# Reshaping a minibinder against a CBS domain-containing protein

The starting design is a helical, 93-residue minibinder that rests its second and third helices against the target, a CBS domain-containing protein from Gammaproteobacteria.

Target sequence: MDVKYLLRRKESANHFGVSPEQRLTDAVRLMMQHRIGSLVVMEDEKLVGIISERDVMRAADDHLDRFRDVQVKDVMTSDPVTCTAEMTVDDAMDTLLHNATGNRIRHLPVLSDGQLVGVISIGDIIQALLTETRFENRLLKHYIKNWPEEGL

Starting binder: DDFRRDLERAAKAGLRAAEAEKLFRRNGEDLRFVLAEQFRDFFPVAFHVFDAADDFVFRADDGDDFDDFVDFEEITDEVFFFFLEFLLPLADA

Folding the sequences together gives this model.
Amino acid sequence: MDVKYLLRRKESANHFGVSPEQRLTDAVRLMMQHRIGSLVVMEDEKLVGIISERDVMRAADDHLDRFRDVQVKDVMTSDPVTCTAEMTVDDAMDTLLHNATGNRIRHLPVLSDGQLVGVISIGDIIQALLTETRFENRLLKHYIKNWPEEGL
Amino acid sequence: DDFRRDLERAAKAGLRAAEAEKLFRRNGEDLRFVLAEQFRDFFPVAFHVFDAADDFVFRADDGDDFDDFVDFEEITDEVFFFFLEFLLPLADA
Repeated sequence: MDVKYLLRRKESANHFGVSPEQRLTDAVRLMMQHRIGSLVVMEDEKLVGIISERDVMRAADDHLDRFRDVQVKDVMTSDPVTCTAEMTVDDAMDTLLHNATGNRIRHLPVLSDGQLVGVISIGDIIQALLTETRFENRLLKHYIKNWPEEGL
Repeated sequence: DDFRRDLERAAKAGLRAAEAEKLFRRNGEDLRFVLAEQFRDFFPVAFHVFDAADDFVFRADDGDDFDDFVDFEEITDEVFFFFLEFLLPLADA
């Protein structure tokens, strides 16, 4: 299974975006409205960052007294780790776990030909891996059940 | 020994996440009466829940443990959106 297929299964809006100059409170409102854990940060139709759950919580911890004055660019993860739509889900998982930043990453922007086409979460990847594993296990159990007729 | 130790750490992380969930749900019911200063006391709980979930995933082998992650994802979502409920009033002018 590849990331492109995983994105299509999500159906509705695959991502929501904000600009670096918007207030963090605008991002929080958008996250709450759509019940999403990440927003891409776009500047002139280019991906420049991502805000995720930890970014918001850290920003609140650091800046609670002046929270209204915090801008997206002040707290976003710049130049985020990304994947491609052509990657396998396994390779995307490996990217999350073994990225060069050493950071705990929960969301990956997905690029196709250098253009943002969506965002996948670690939850999306794990669900896809679990579904694939269960399907393989069903096929294996079917062959094992029918196998004894031919051999020992 | 290393395998057994890894299993004990996974179980410990799961128990800590479950304890954090109980604390979170108890605090969630109490937070209808909470002052803004007590919201800061929630930050360590929220970070611990996310750390436990991430530690679980970051250390999990393929197979048996990923079913348990679905439960962790639900908990981290609940924690985050409850956290946002306290931040939304700050967004209103």

The binder's phenylalanines and leucines cover a hydrophobic surface around target V28, M31, M32 and M57. Its helix 2 aspartates meet target R54, R104 and R106, while other nonpolar residues reach target I122, I126 and L130.

All structures and outcomes here come from a model's prediction of the interface, not from measurement. Each mutant is made from the best design so far, called the template, and compared with it.

## 1. E73H, F80Y, F81L

In helix 3, E73 grazes target S121 and G123, F80 rests on target M31, E53 and V56, and F81 covers target M32, R35 and I36. What do E73H, F80Y and F81L do?

The mutant is expected to be a far weaker binder, and cannot be placed reliably. A buried hydroxyl or a smaller side chain may disturb the packing, but the edits cannot be separated.

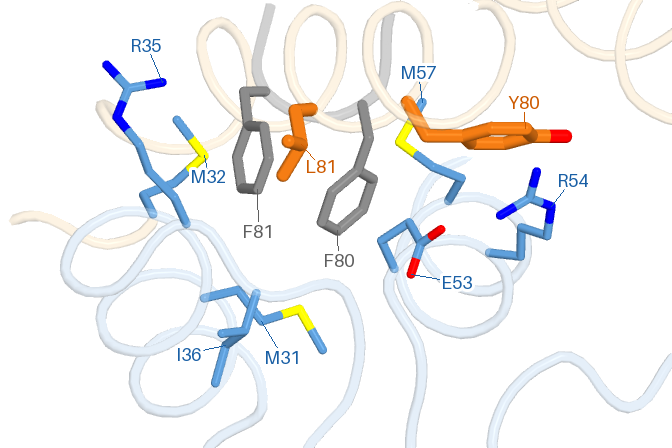
F80Y and F81L near target M31, M32, I36 and E53, with old side chains gray, new ones orange and target residues blue. These views use one predicted model apiece and draw its polar contacts as dashes; only those that persist from model to model count as bonds in the text.

## 2. F47Q, L90F

Binder F47 lies against target M57 and D61, and binder L90 against target L64. How does the pair F47Q and L90F fare?

It is predicted to bind more weakly, so the template stays. F90 still meets target L64, but Q47 only brushes target R54 and M57, suggesting that the lost aromatic cover matters.

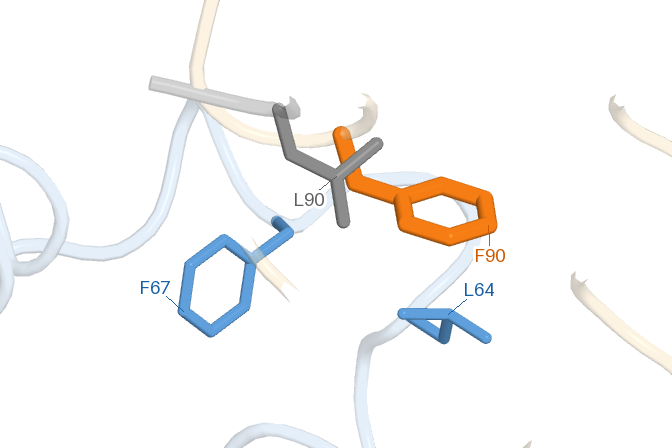
L90F beside target L64 and F67.

## 3. D64P, P89A

Neither D64 nor P89, both in binder helix 3, keeps contact with the target. Do D64P and P89A matter?

By the model, the mutant is about as likely to bind, and it is not kept. Neither new residue engages the target, which may explain the tolerance.

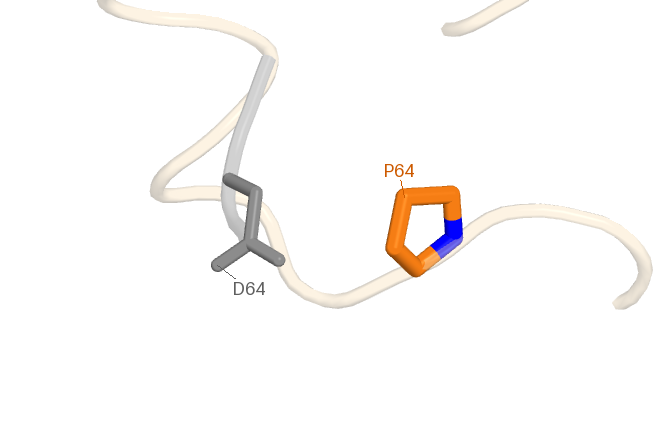
D64P, with the old binder laid onto the new pose and no target residue close enough to draw.

## 4. D55T, E85D

Binder D55 forms a salt bridge with target R104, while binder E85 leans on target M32. What follows from D55T and E85D?

Predicted binding is much weaker, with no dependable pose. Threonine lacks the charge for that bridge and aspartate has less reach than glutamate, so either could contribute.

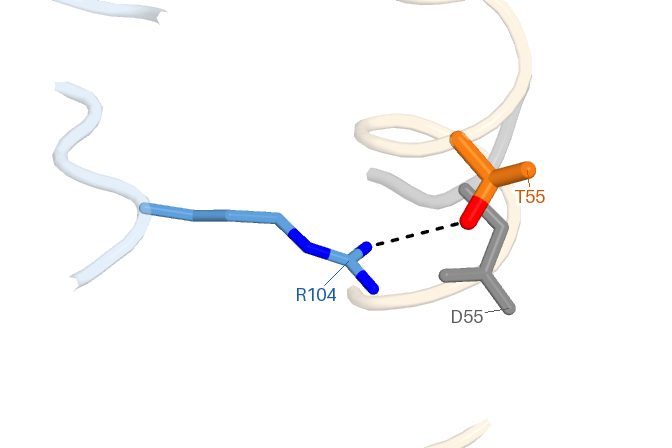
D55T beside target R104.

## 5. F50W, F83Y, L88A

Binder F50 sits among target E53, R54, M57 and R106. In helix 3, F83 touches target M57 and A60, and L88 touches target V28, R29 and M32. What comes of F50W, F83Y and L88A?

The model finds this mutant far less likely to bind and leaves its placement uncertain. Larger rings may crowd their sites, while alanine probably leaves a gap.

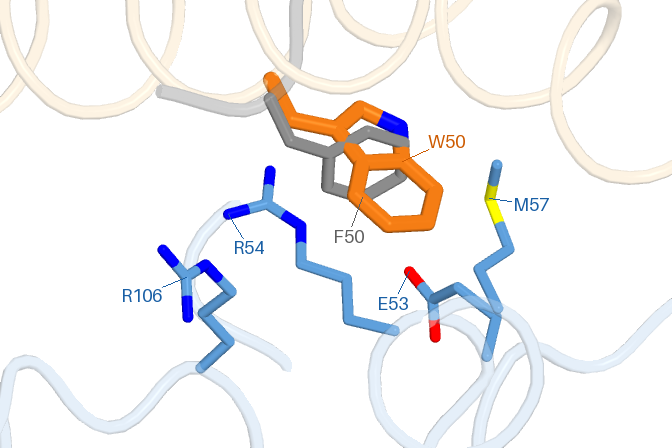
F50W among target E53, R54, M57 and R106.

## 6. D67Q, F81L, E85K

Binder D67 pairs with target R134. Binder F81 and E85 share target M32, with F81 also reaching target R35 and I36. How do D67Q, F81L and E85K compare with the template?

A much weaker binder is expected, and no clear pose emerges. Removing acids may be costly against this arginine-rich surface. F81L has now appeared in two poor mutants, though never alone.

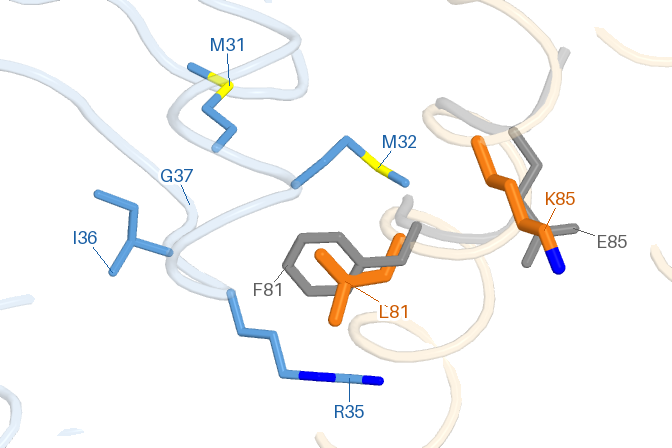
F81L and E85K near target M32, R35 and I36.

## 7. D54N, F58R, L87Q

Binder D54 bridges target R54 and R106, binder F58 touches target L97, and binder L87 nestles against target V28, A60 and F67. What happens with D54N, F58R and L87Q?

The mutant is predicted to bind far more weakly, without a trustworthy pose. Neutralizing the bridging acid or putting an amide in a hydrophobic site could account for it, but no edit is isolated.

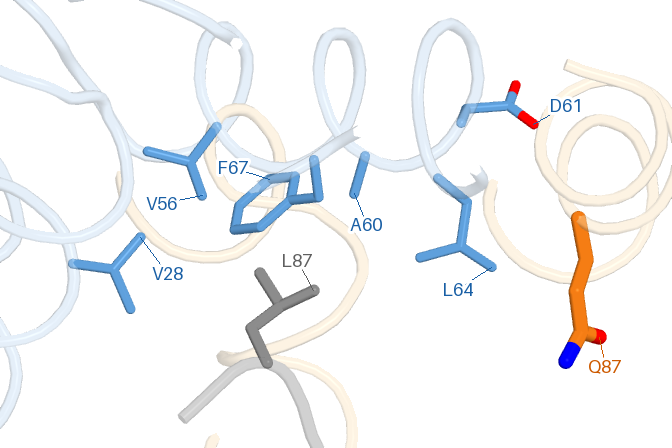
L87Q near target V28, A60 and F67, with the mutant laid onto the earlier design's pose.

## 8. F69L, E73D

In helix 3, F69 contacts target I122 and I126, while E73 skims target S121 and G123. What is the effect of F69L and E73D?

Predicted binding is essentially unchanged, and the template stands. L69 retains only target I126, while D73 gains a salt bridge to target R106. The changes may offset each other, or both may matter little.

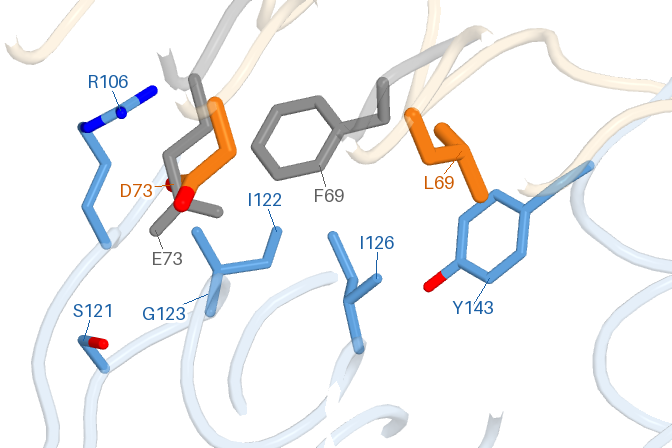
F69L and E73D near target R106, I122 and I126.

## 9. D54I, V70F, E73N

Binder D54 pairs with target R54 and R106. Binder V70 lightly touches target Q127 and L130, as binder E73 does target S121 and G123. Where do D54I, V70F and E73N lead?

Binding becomes much less likely, by the model, and the pose is unresolved. Losing D54's charge is again a plausible cause, although the bulk of F70 could also interfere.

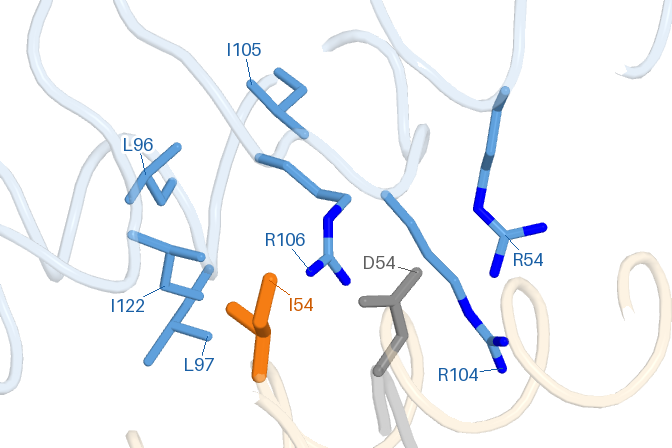
D54I near target R54, R104 and R106, with the mutant laid onto the earlier design's pose.

## 10. E8R, D67E, D92E

E8 in helix 1 has no lasting target contact. In helix 3, D67 pairs with target R134, and D92 just reaches target R29 and R68. What do E8R, D67E and D92E bring?

This mutant is predicted to bind more tightly and becomes the template. E67 keeps its bridge and adds contact with target L130, E92 forms a salt bridge with target R29, and R8 stays off the interface. The extra methylene of glutamate probably gives both acids useful reach, though the credit cannot be divided.

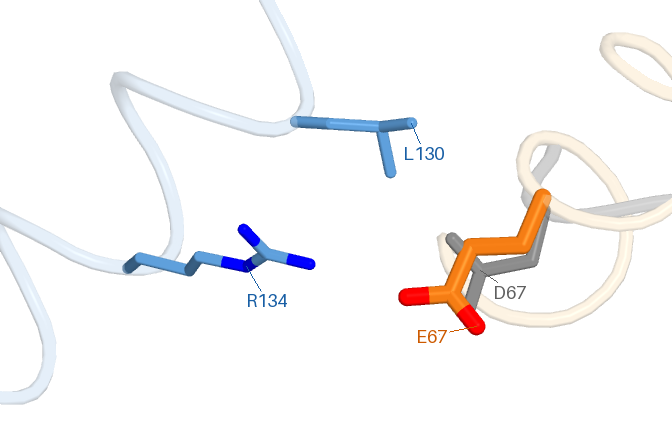
D67E beside target L130 and R134.

## 11. R4D, F47Q, V70L

Binder R4 lies off the interface, binder F47 now rests on target M57 and R58, and binder V70 grazes target L130. How do R4D, F47Q and V70L turn out?

The result is expected to be a weaker binder and is set aside. L70 gains packing against target I126, Q127 and L130, but Q47 disengages and binder R40 loses target L64 and D65. Both mutants with F47Q fall behind, which points to a role for that ring without proving it.

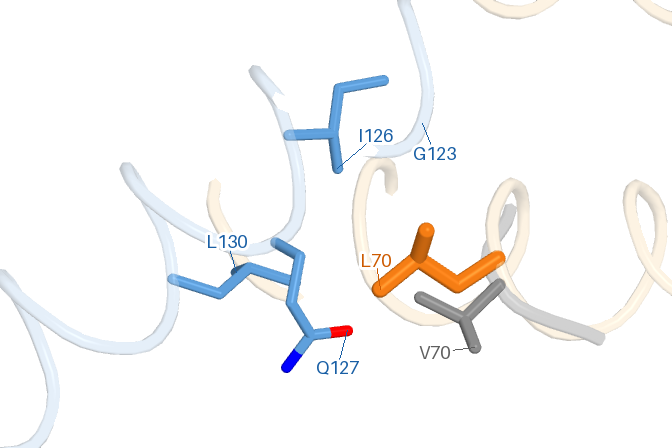
V70L near target I126, Q127 and L130.

## 12. F43L, V57I, F69V

In helix 2, F43 meets target A60 and D61, and V57 meets target I122. In helix 3, F69 spans target I122 and I126. What changes with F43L, V57I and F69V?

The model rates the mutant more likely to bind, and all three edits carry forward. L43 keeps target D61, I57 keeps target I122, and V69 keeps target I126. Binder F58 and V70 also gain target I122 and I126, respectively, so removing bulky rings may let neighbors settle closer.

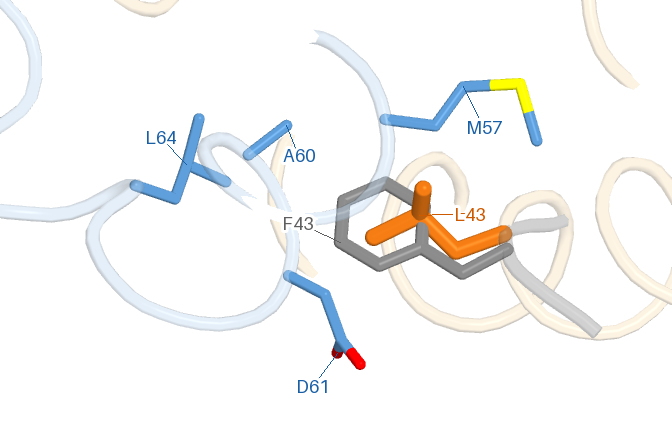
F43L near target M57, A60, D61 and L64.

## 13. D55P, F66M

Binder D55 pairs with target R104, and binder F66 lies across target I126 and L130. What results from D55P and F66M?

Far weaker binding is predicted, and the template is retained. P55 touches target I122 instead of forming the bridge, and M66 holds only target L130. Binder F50 also loses its backbone hydrogen bond with target R54. Proline may distort helix 2, and both mutants lacking D55's charge fare badly.

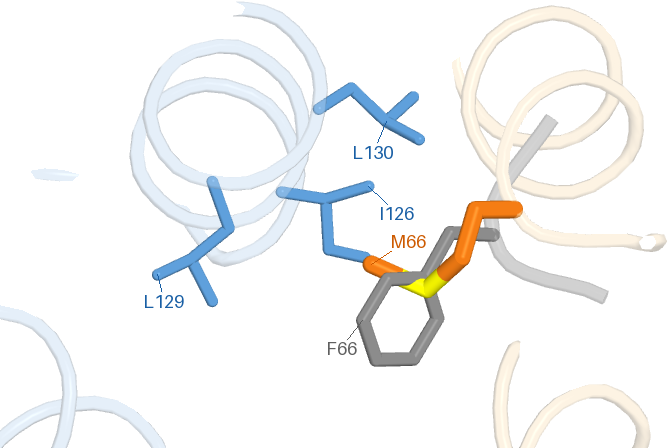
F66M beside target I126, L129 and L130.

## 14. F50N, D51G, I57L

Along helix 2, F50 contacts target E53, R54, M57 and R106, D51 pairs with target R54, and I57 touches target I122. How does the design respond to F50N, D51G and I57L?

It is expected to be a much weaker binder, with no convincing placement. Losing a central ring and an acid together is a likely reason, and glycine may also loosen the helix.

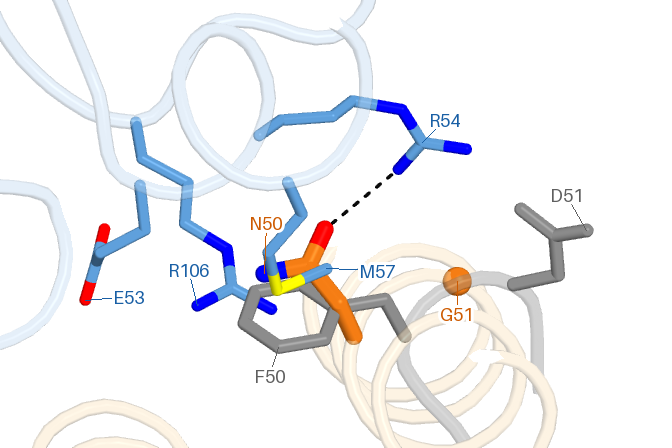
F50N and D51G near target E53, R54, M57 and R106.

## 15. F39L, F58R

Also in helix 2, F39 rests on target L64, and F58 on target L97, R104 and I122. What do F39L and F58R yield?

Tighter binding is predicted, making this the new template. L39 keeps target L64, while binder R58 only skims target L97, G102 and R104. Binder L43 gains target M57 and A60, and binder D51 adds a bridge to target R104. The new residues' own contacts do not explain the gain, which may be indirect. F58R was also in mutant 7, so suspicion there shifts toward D54N and L87Q.

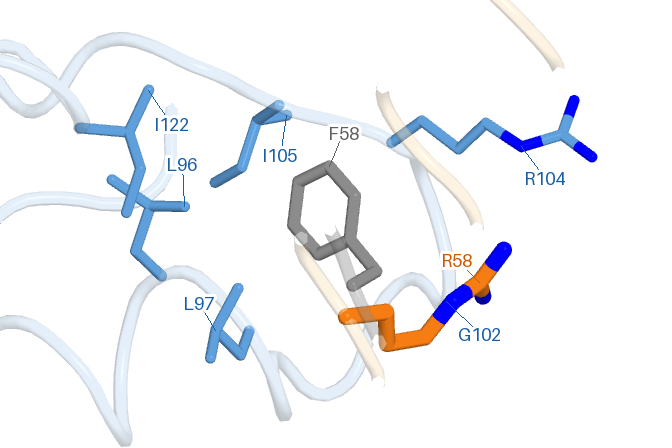
F58R near target L97, G102, R104 and I122.

## 16. R58D, A60L

Binder R58 has only glancing contact with target L97, G102 and R104, and binder A60, in a loop, has none that persists. What about R58D and A60L?

By the model, this mutant is less likely to bind, so neither edit is kept. D58 forms salt bridges with target R104 and R106, and L60 brushes target M93 and I126. However, binder D51 loses its bridge to target R104, and binder F50 and T76 lose contacts with target R106. The added acid may compete for arginines that already have partners.

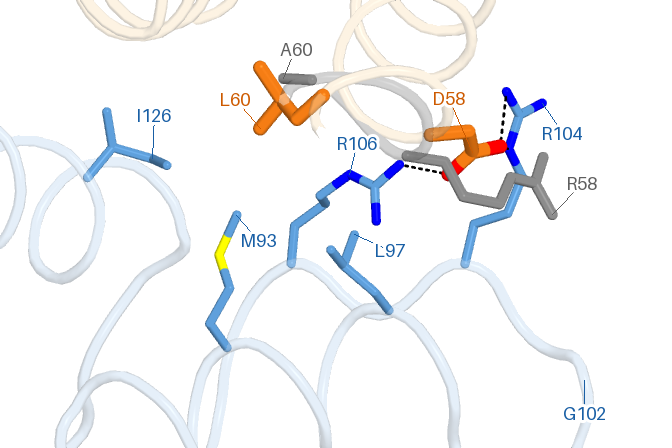
R58D and A60L near target M93, R104, R106 and I126.

## 17. E67W, F80R, A91L

In helix 3, E67 engages target L130 and R134, F80 sits against target M31, E53, V56 and M57, and A91 meets target T25 and F67. How do E67W, F80R and A91L fare?

The mutant is predicted to bind much more weakly and has no reliable pose. Arginine probably suits the largely hydrophobic site poorly, though the lost acid or the larger leucine could contribute.

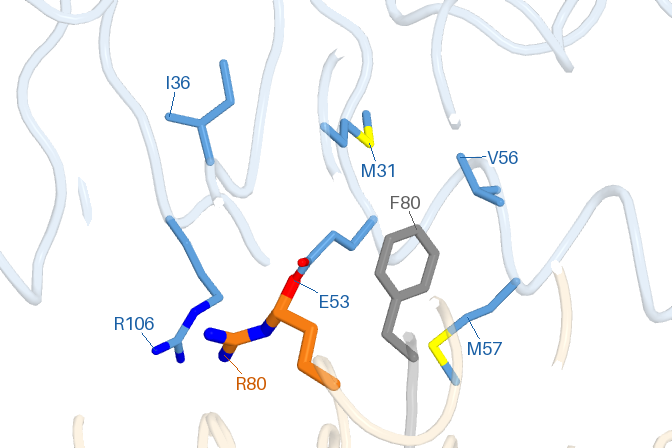
F80R among target M31, E53, V56 and M57.

## What this target wants from a binder

The best design is mutant 15, which carries E8R, F39L, F43L, V57I, F58R, D67E, F69V and D92E. It is expected to be a far stronger binder than the start.

Final binder: DDFRRDLRRAAKAGLRAAEAEKLFRRNGEDLRFVLAEQLRDFLPVAFHVFDAADDFIRRADDGDDFEDVVDFEEITDEVFFFFLEFLLPLAEA

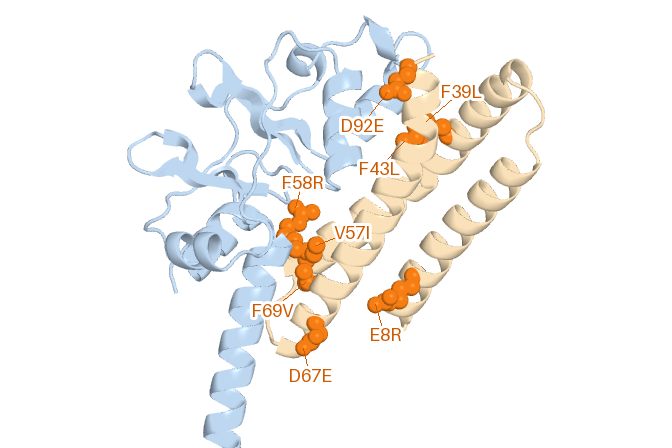
The whole final complex, with the target pale blue, the binder pale orange and side chains that differ from the start as orange spheres.

Because edits came in groups, preferences at single positions are inferences. The predictions favor aromatic rings at binder positions 47, 50, 80 and 83 around target M57, with binder F81 against target R35 and I36, and leucines at binder 84, 87 and 88 around target V28. Binder F66, with aliphatic residues at 57, 69 and 70, covers the patch of target I122, I126 and L130. Leucine suffices at binder 39 and 43.

They also favor acids facing the target's arginines: aspartates at binder 51, 54 and 55 for target R54, R104 and R106, and longer glutamates at binder 67 and 92 for target R134 and R29.

The modelled results argue against removing those acids, putting polar groups in the central hydrophobic contacts, placing proline or glycine in the contacting stretch of helix 2, and adding an acid at binder 58, where new salt bridges appear to displace existing contacts.